# A helical minibinder against a Lingula calcium-binding protein

The binder covers a patch of the target where a helix bearing both charged and nonpolar side chains runs into an aspartate-rich loop, with the C-terminal tail and parts of other helices alongside. The target is a sarcoplasmic calcium-binding protein-like sequence from Lingula unguis, and the binder is a 72-residue miniprotein. Every structure and outcome here is an in silico prediction, with nothing measured at the bench.

Target sequence: MSASAPYPEFWVRKMRSVFVMFDHDLDGVVKKNDFVDFCIARAKCLLKQEQIDTFKDQINNAWDYFWAGPEKRVNVTLRDCIYNHARTFREPTFQEEQRKWLYVYFDTVADKNGHGYITRKEYEEFLGLFGVHPLSVPPSFEALDTDGDGQISKEEFVNAAVGFFCCTADTPAKLFMGPFLA

Starting binder: MSKELKERLGVILDGAIIKPEDAREEYRSLSEEERRQVRDAIDERLETAELLSPGQRKVLERARKIIREVDA

Folding the sequences together gives this model.
Amino acid sequence: MSASAPYPEFWVRKMRSVFVMFDHDLDGVVKKNDFVDFCIARAKCLLKQEQIDTFKDQINNAWDYFWAGPEKRVNVTLRDCIYNHARTFREPTFQEEQRKWLYVYFDTVADKNGHGYITRKEYEEFLGLFGVHPLSVPPSFEALDTDGDGQISKEEFVNAAVGFFCCTADTPAKLFMGPFLA
Amino acid sequence: MSKELKERLGVILDGAIIKPEDAREEYRSLSEEERRQVRDAIDERLETAELLSPGQRKVLERARKIIREVDA
Repeated sequence: MSASAPYPEFWVRKMRSVFVMFDHDLDGVVKKNDFVDFCIARAKCLLKQEQIDTFKDQINNAWDYFWAGPEKRVNVTLRDCIYNHARTFREPTFQEEQRKWLYVYFDTVADKNGHGYITRKEYEEFLGLFGVHPLSVPPSFEALDTDGDGQISKEEFVNAAVGFFCCTADTPAKLFMGPFLA
Repeated sequence: MSKELKERLGVILDGAIIKPEDAREEYRSLSEEERRQVRDAIDERLETAELLSPGQRKVLERARKIIREVDA
């Protein structure tokens, strides 16, 4: 059976790309505890303690709101992942919750000195939380750093995330979560 | 690769995640030229596999195995 869905094809490819990042055994299922525990284990290697505590709340909220869906799933198939993220096309507040999550992450975890931007190193830490290899980061950073000043503003960061998760066009924002699968 | 063929590659990758027979059927339905382009796209991506997540690498490797079995 084809896995075709009523959703825009390029957007589906982005959701597949992020799904397989977390389906570490590639059995077609992302489990809540594996998702949360994986990211927290990364956070313990990459972040200071006060950021780790904030990030624990953040990653649980990301699962509960964006991955689990209304059925409060603890096991998410690729089809569930696509369906639940497709709420961005159907629910007026879904994209706003995405933006809120990213603003909180940026302000409380990423931007350590409150300057309103994050460095390449801070962006590398962000992607590292999700298992992206540091050598994969430069193309993603360049895609987000549109004015080439070596810094990503909060608005660039959030707009790139919205471009990845919530939009259908093939743009550089496809690299927001690191390498794009295909 | 055309937009249409990129979409069909997506079907092959979905099958590699969920149900290998779906990937085989989609690949079988491709012309010889389309099959070549799919093989080349997967092989090219795997040339820098160390830059992919483990899951991304694994799905491409599985897809490559499936399509090679069809070609055999």

At the start, binder helix 1 lies along target E9, R16, V20, L26 and L78, with a salt bridge from binder D14 to R16. Helix 4 covers target V20, L26 and L181, while helix 3 reaches the tail. Each variant is built on the running best and compared with it.

## Helices 2 to 4, the L26 loop and the tail

The first variant combines K to T at position 58 with R to W at position 62, and the predicted loss is large. In the starting design, binder K58 and R62 hydrogen-bond to the backbones of target H24 and L26, respectively, and both rest against L26. The variant has no reliable modelled placement on the target. Long, positive side chains plausibly suit this acidic loop better than a short threonine or bulky tryptophan, but the two mutations cannot be judged separately.

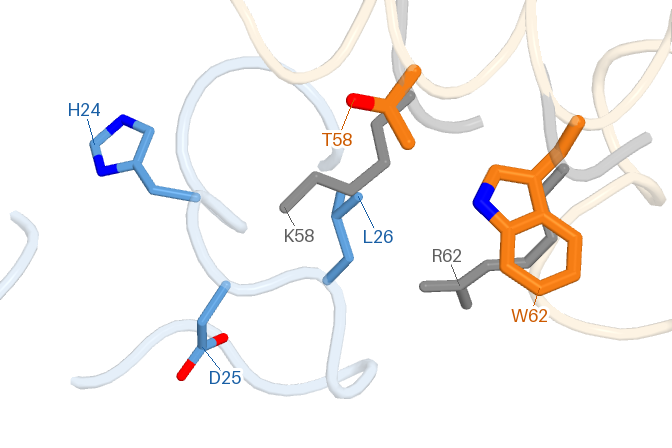
K to T at position 58 and R to W at position 62 near target H24, D25 and L26, with old side chains gray, new ones orange and target residues blue. These views use one predicted model apiece and draw its polar contacts as dashes; the text follows the consensus of the predictions, so the two can differ.

D to W at position 22, together with K to N at position 58, is predicted to weaken binding severely. Binder D22, in helix 2, has no persistent contact with the target, whereas K58 holds the H24 backbone. Again no convincing complex emerges. The shorter, neutral asparagine is the more obvious suspect, although tryptophan could also disturb the binder's fold.

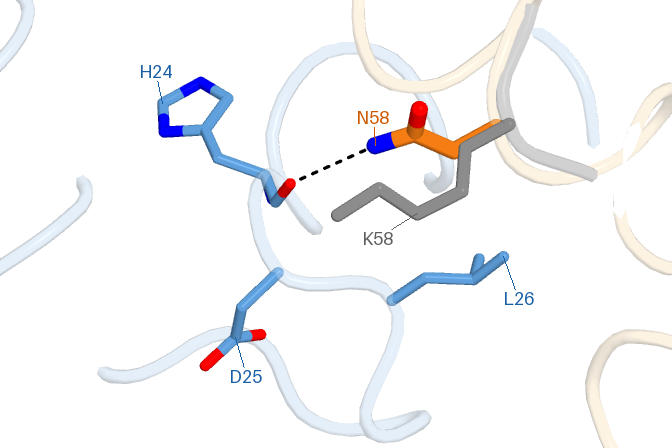
K to N at position 58, beside target H24, D25 and L26.

Pairing K to E at position 6 with R to D at position 45 is predicted to be advantageous. Binder residue 6 only grazes target E9 and R13, before and after. At position 45, arginine's hydrogen bonds to the F180 and L181 backbones give way to an aspartate bond to the backbone of target A182.

Binder L9, L51 and L52 now pack against target A182, H133 and P179, respectively. Meanwhile, binder Q56 loses its hydrogen bonds to target S17 and P179, and binder V59 leaves L181. The shorter residue may let the binder settle differently against the tail, though neither mutation is tested alone. Both carry forward into the new running best.

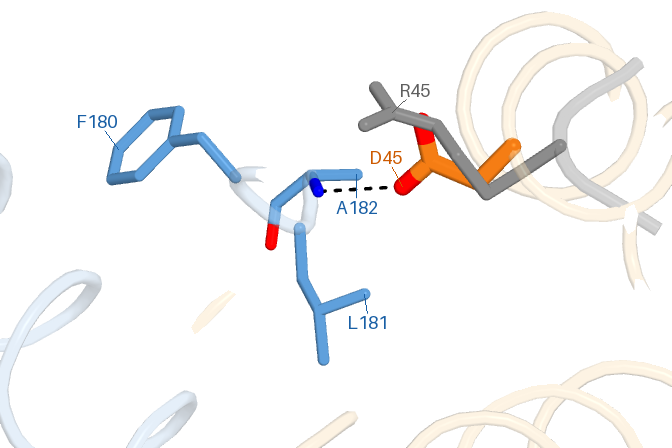
R to D at position 45, beside target F180, L181 and A182.

E to P at position 32 is predicted to be tolerated, with no clear change. Neither side chain makes a lasting target contact. The site lies near the start of helix 3, where proline is generally easier to accommodate than in mid-helix. The running best keeps E32.

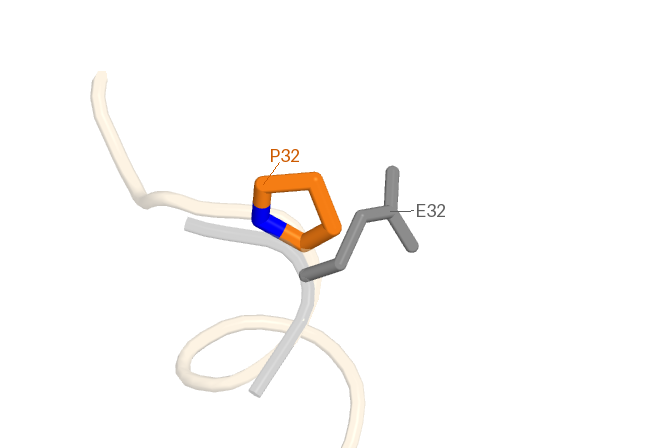
E to P at position 32, with no target residue near enough to draw.

## Helix 1 and the contacts across the patch

With G to A at position 10 and K to R at position 58, the variant shows a large predicted loss. In the running best, the backbone of binder G10 hydrogen-bonds to target R16, and K58 bonds to the H24 backbone. The variant's position on the target is too uncertain to read contacts from. Arginine preserves the charge but changes the shape, while alanine adds a methyl group at a close approach between helices. Either could be responsible.

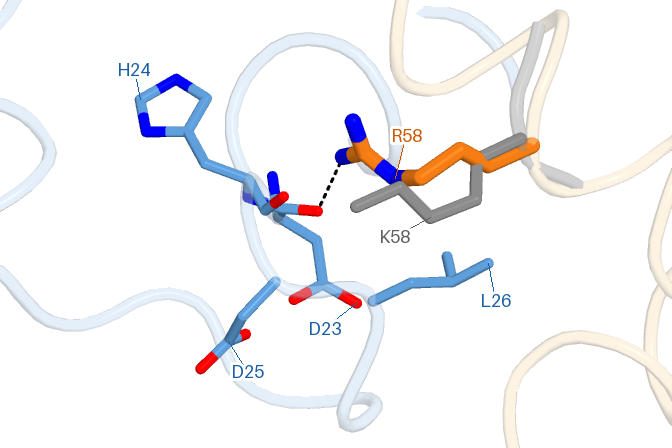
K to R at position 58, beside target D23, H24, D25 and L26.

On its own, G to S at position 10 is predicted to be highly damaging. Where glycine offers target R16 only a backbone hydrogen bond, serine bonds to E9 and R16 and leans on R13. Its binder neighbours lose ground, however: E7 leaves target E9, L9 leaves A182, and L13 leaves R16. Gains between binder I17 and target L78, and between binder Q56 and target P179, do not compensate. Even a small side chain seems to displace helix 1, despite making hydrogen bonds of its own.

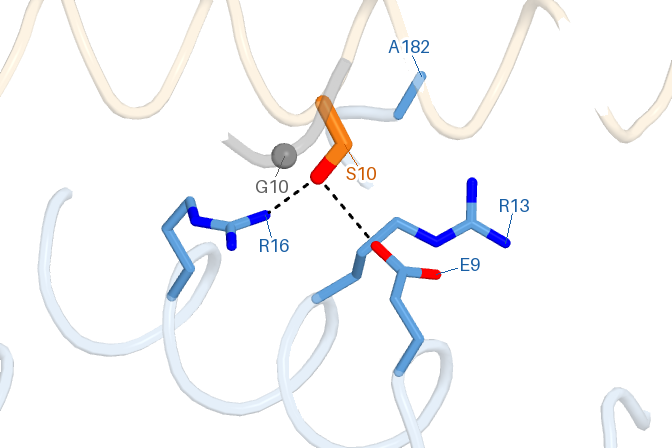
G to S at position 10, among target E9, R13, R16 and A182.

A predicted loss follows D to Q at position 45. Aspartate hydrogen-bonds to the target A182 backbone, but glutamine merely brushes F180, L181 and A182. Binder Q56 regains its bond to the P179 backbone while losing its packing on target M21, and binder L9 and L51 lose A182 and H133. This suggests that the short, acidic side chain seats the tail better than the longer, neutral one. D45 stays.

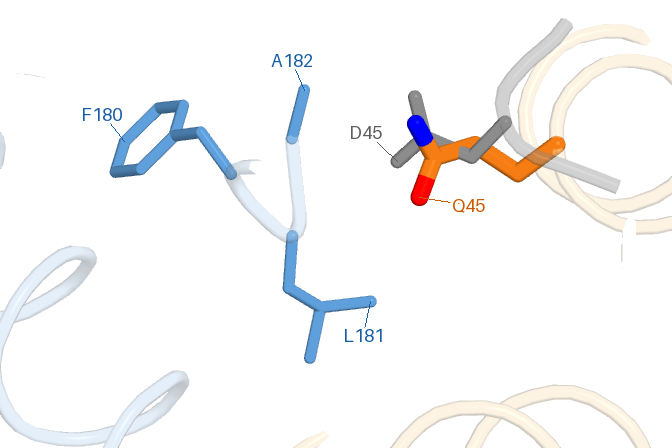
D to Q at position 45, next to target F180, L181 and A182.

The combination of I to E at position 18 and P to S at position 20 is predicted to strengthen binding. Binder I18 packs against target L78, whereas E18 forms a salt bridge with the neighbouring R79. Residue 20, in a loop, makes no regular target contact in either form.

Binder D14 picks up L78, I17 adds target F19, and V11 reaches target S2, while the backbone bond from G10 to R16 disappears. The salt bridge is a plausible source of the gain, but serine may contribute by loosening the loop. Both mutations join the running best.

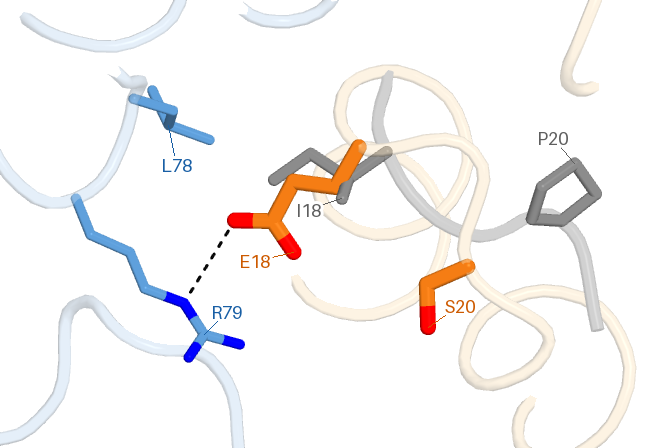
I to E at position 18 and P to S at position 20, with target L78 and R79.

G to Y at position 10 plus G to A at position 55 is predicted to weaken binding sharply. Both binder glycines lie close to the target with only faint contact, G10 by E9 and R16, and G55 by V20, D23 and L26. No dependable binding arrangement is found for the variant. Crowding by tyrosine would fit the serine result at position 10, so the cost of alanine at 55 remains unknown.

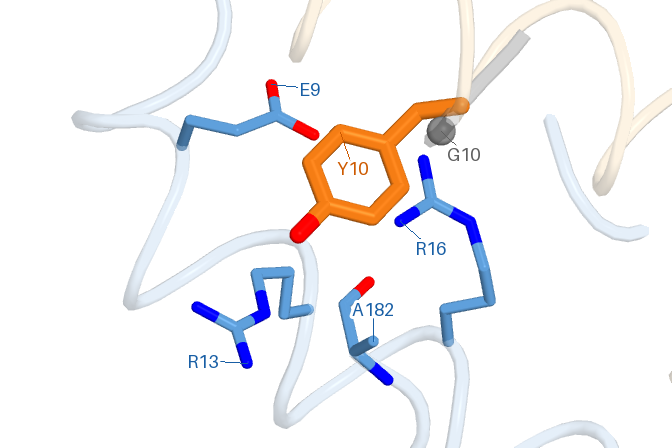
G to Y at position 10, among target E9, R13, R16 and A182.

## Along the binder's helices and connecting loops

K to D at position 3 leaves predicted binding essentially unchanged. This residue, at the start of helix 1, has no sustained target contact with either charge, which probably explains the indifference. K3 is retained.

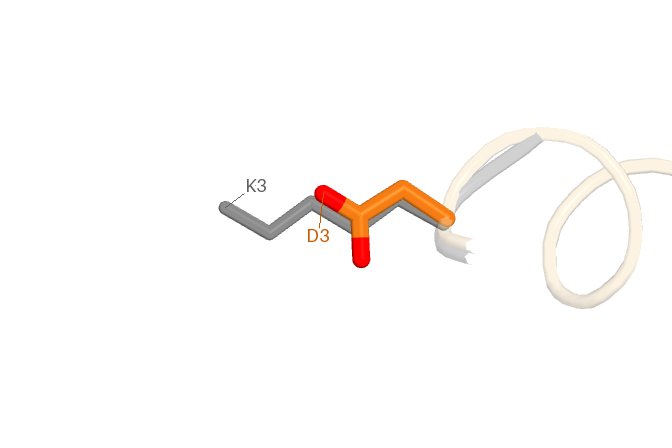
K to D at position 3, with no target residue within drawing range.

E to D at position 33 is predicted to be tolerated, without a gain. The mutation shortens an acidic side chain in helix 3, and neither form engages the target. The running best is unchanged.

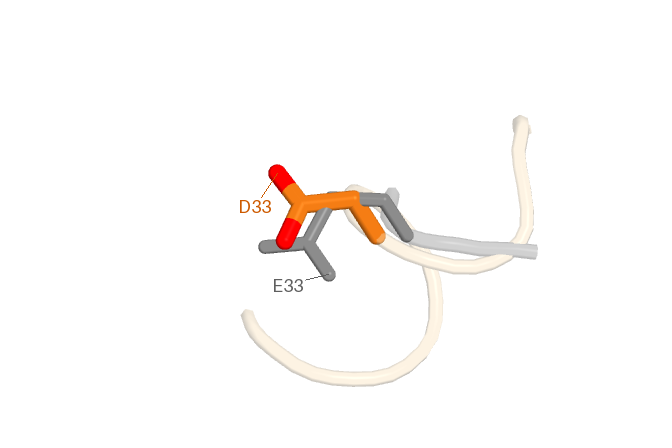
E to D at position 33, with no target residue close enough to show.

A to P at position 49 is predicted to be damaging. Neither residue holds a target contact, but the site shares a loop with binder L51 and L52. L51 gains target S136, while L52 loses P179, binder Q56 loses M21 and binder L9 loses A182. Proline's restricted backbone may reshape the loop and shift the residues that do touch the target.

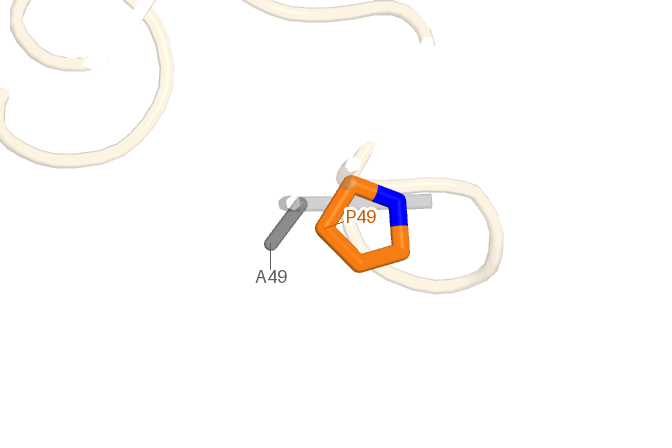
A to P at position 49, with no target residue near enough to appear.

K to E at position 19 with E to R at position 50 brings a large predicted loss. Binder K19 skims target L26 and D27, and E19 skims only L26. At position 50, a faint contact with target H133 becomes one with S136. Such light contacts do not explain the size of the loss. Repulsion between E19 and the target's acidic loop is possible, but neither charge reversal is isolated.

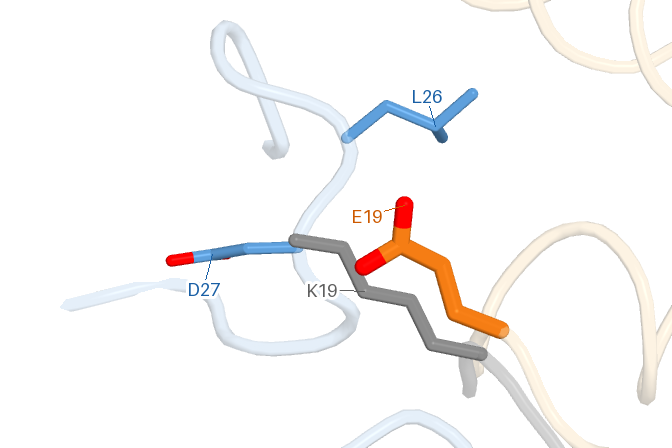
K to E at position 19, near target L26 and D27.

E to W at position 18 is predicted to weaken binding. The salt bridge to target R79 goes, tryptophan only grazes target G28, and binder I17 loses its packing on F19. This single mutation supports the inference that a charge partner for R79 is worth more here than aromatic bulk. E18 stays.

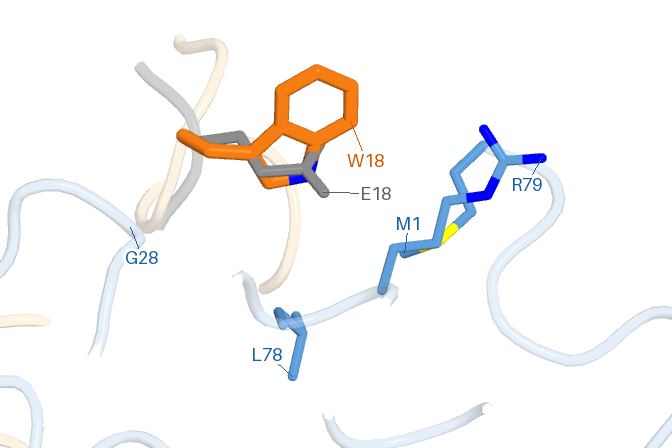
E to W at position 18, with target M1, G28, L78 and R79.

I to M at position 67 gives a predicted gain. Neither residue in this helix 4 position contacts the target consistently. Elsewhere, binder D45 gains packing on target L181 and Q56 recovers its hydrogen bond to S17, while L9 loses A182. The contacts offer no direct explanation, though methionine may subtly adjust how the binder's helices pack. The mutation is kept.

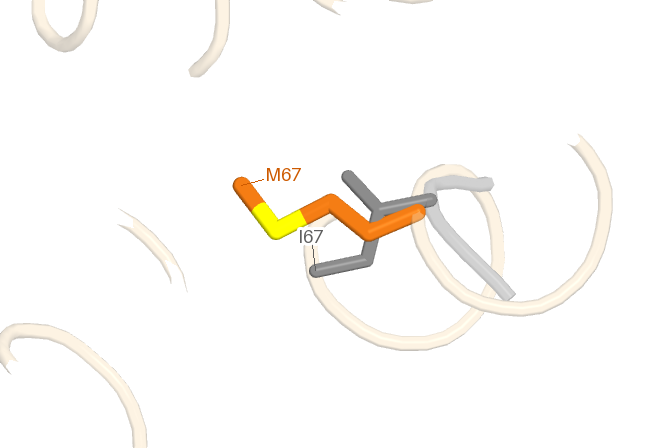
I to M at position 67, with no target residue close enough to draw.

## The whole interface

This last variant is the best overall, with a confidently modelled interface and a large predicted gain over the start. It carries K to E at position 6, I to E at 18, P to S at 20, R to D at 45 and I to M at 67.

Final binder: MSKELEERLGVILDGAIEKSEDAREEYRSLSEEERRQVRDAIDEDLETAELLSPGQRKVLERARKIMREVDA

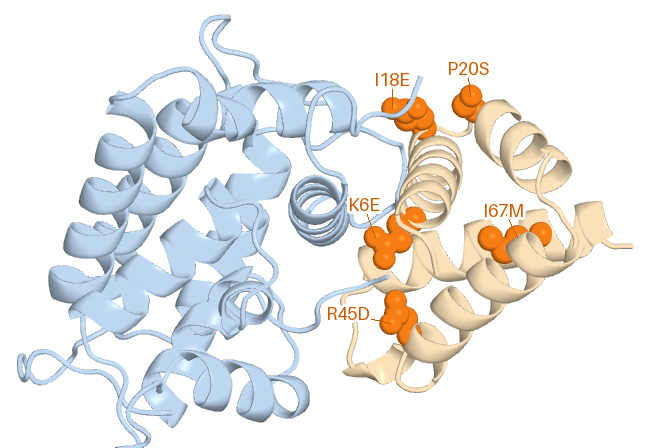
The final complex, with the target pale blue, the binder pale orange and side chains that differ from the start as orange spheres.

The predictions favor nonpolar cover for the middle of the patch, with binder I17 and V59 on target V20 and L26, and binder L51, L52 and L60 spanning target H133, L135, P179 and L181. These residues are never varied, so their importance is inferred from contacts. The same holds for binder Q56, which hydrogen-bonds to target S17, and D14, which pairs with target R16.

Around that core, the modelled interface favors acidic residues at binder position 18, for target R79, and at 45, for the A182 backbone. The target's H24 to L26 loop is met by binder K58 and R62, with K58 also forming a salt bridge to D25. Every variant replacing K58 shows a large predicted loss, though always alongside another mutation. The predictions also favor keeping glycine at position 10, and avoiding tryptophan at 18, glutamine at 45, proline at 49 and the paired charge reversals at 19 and 50.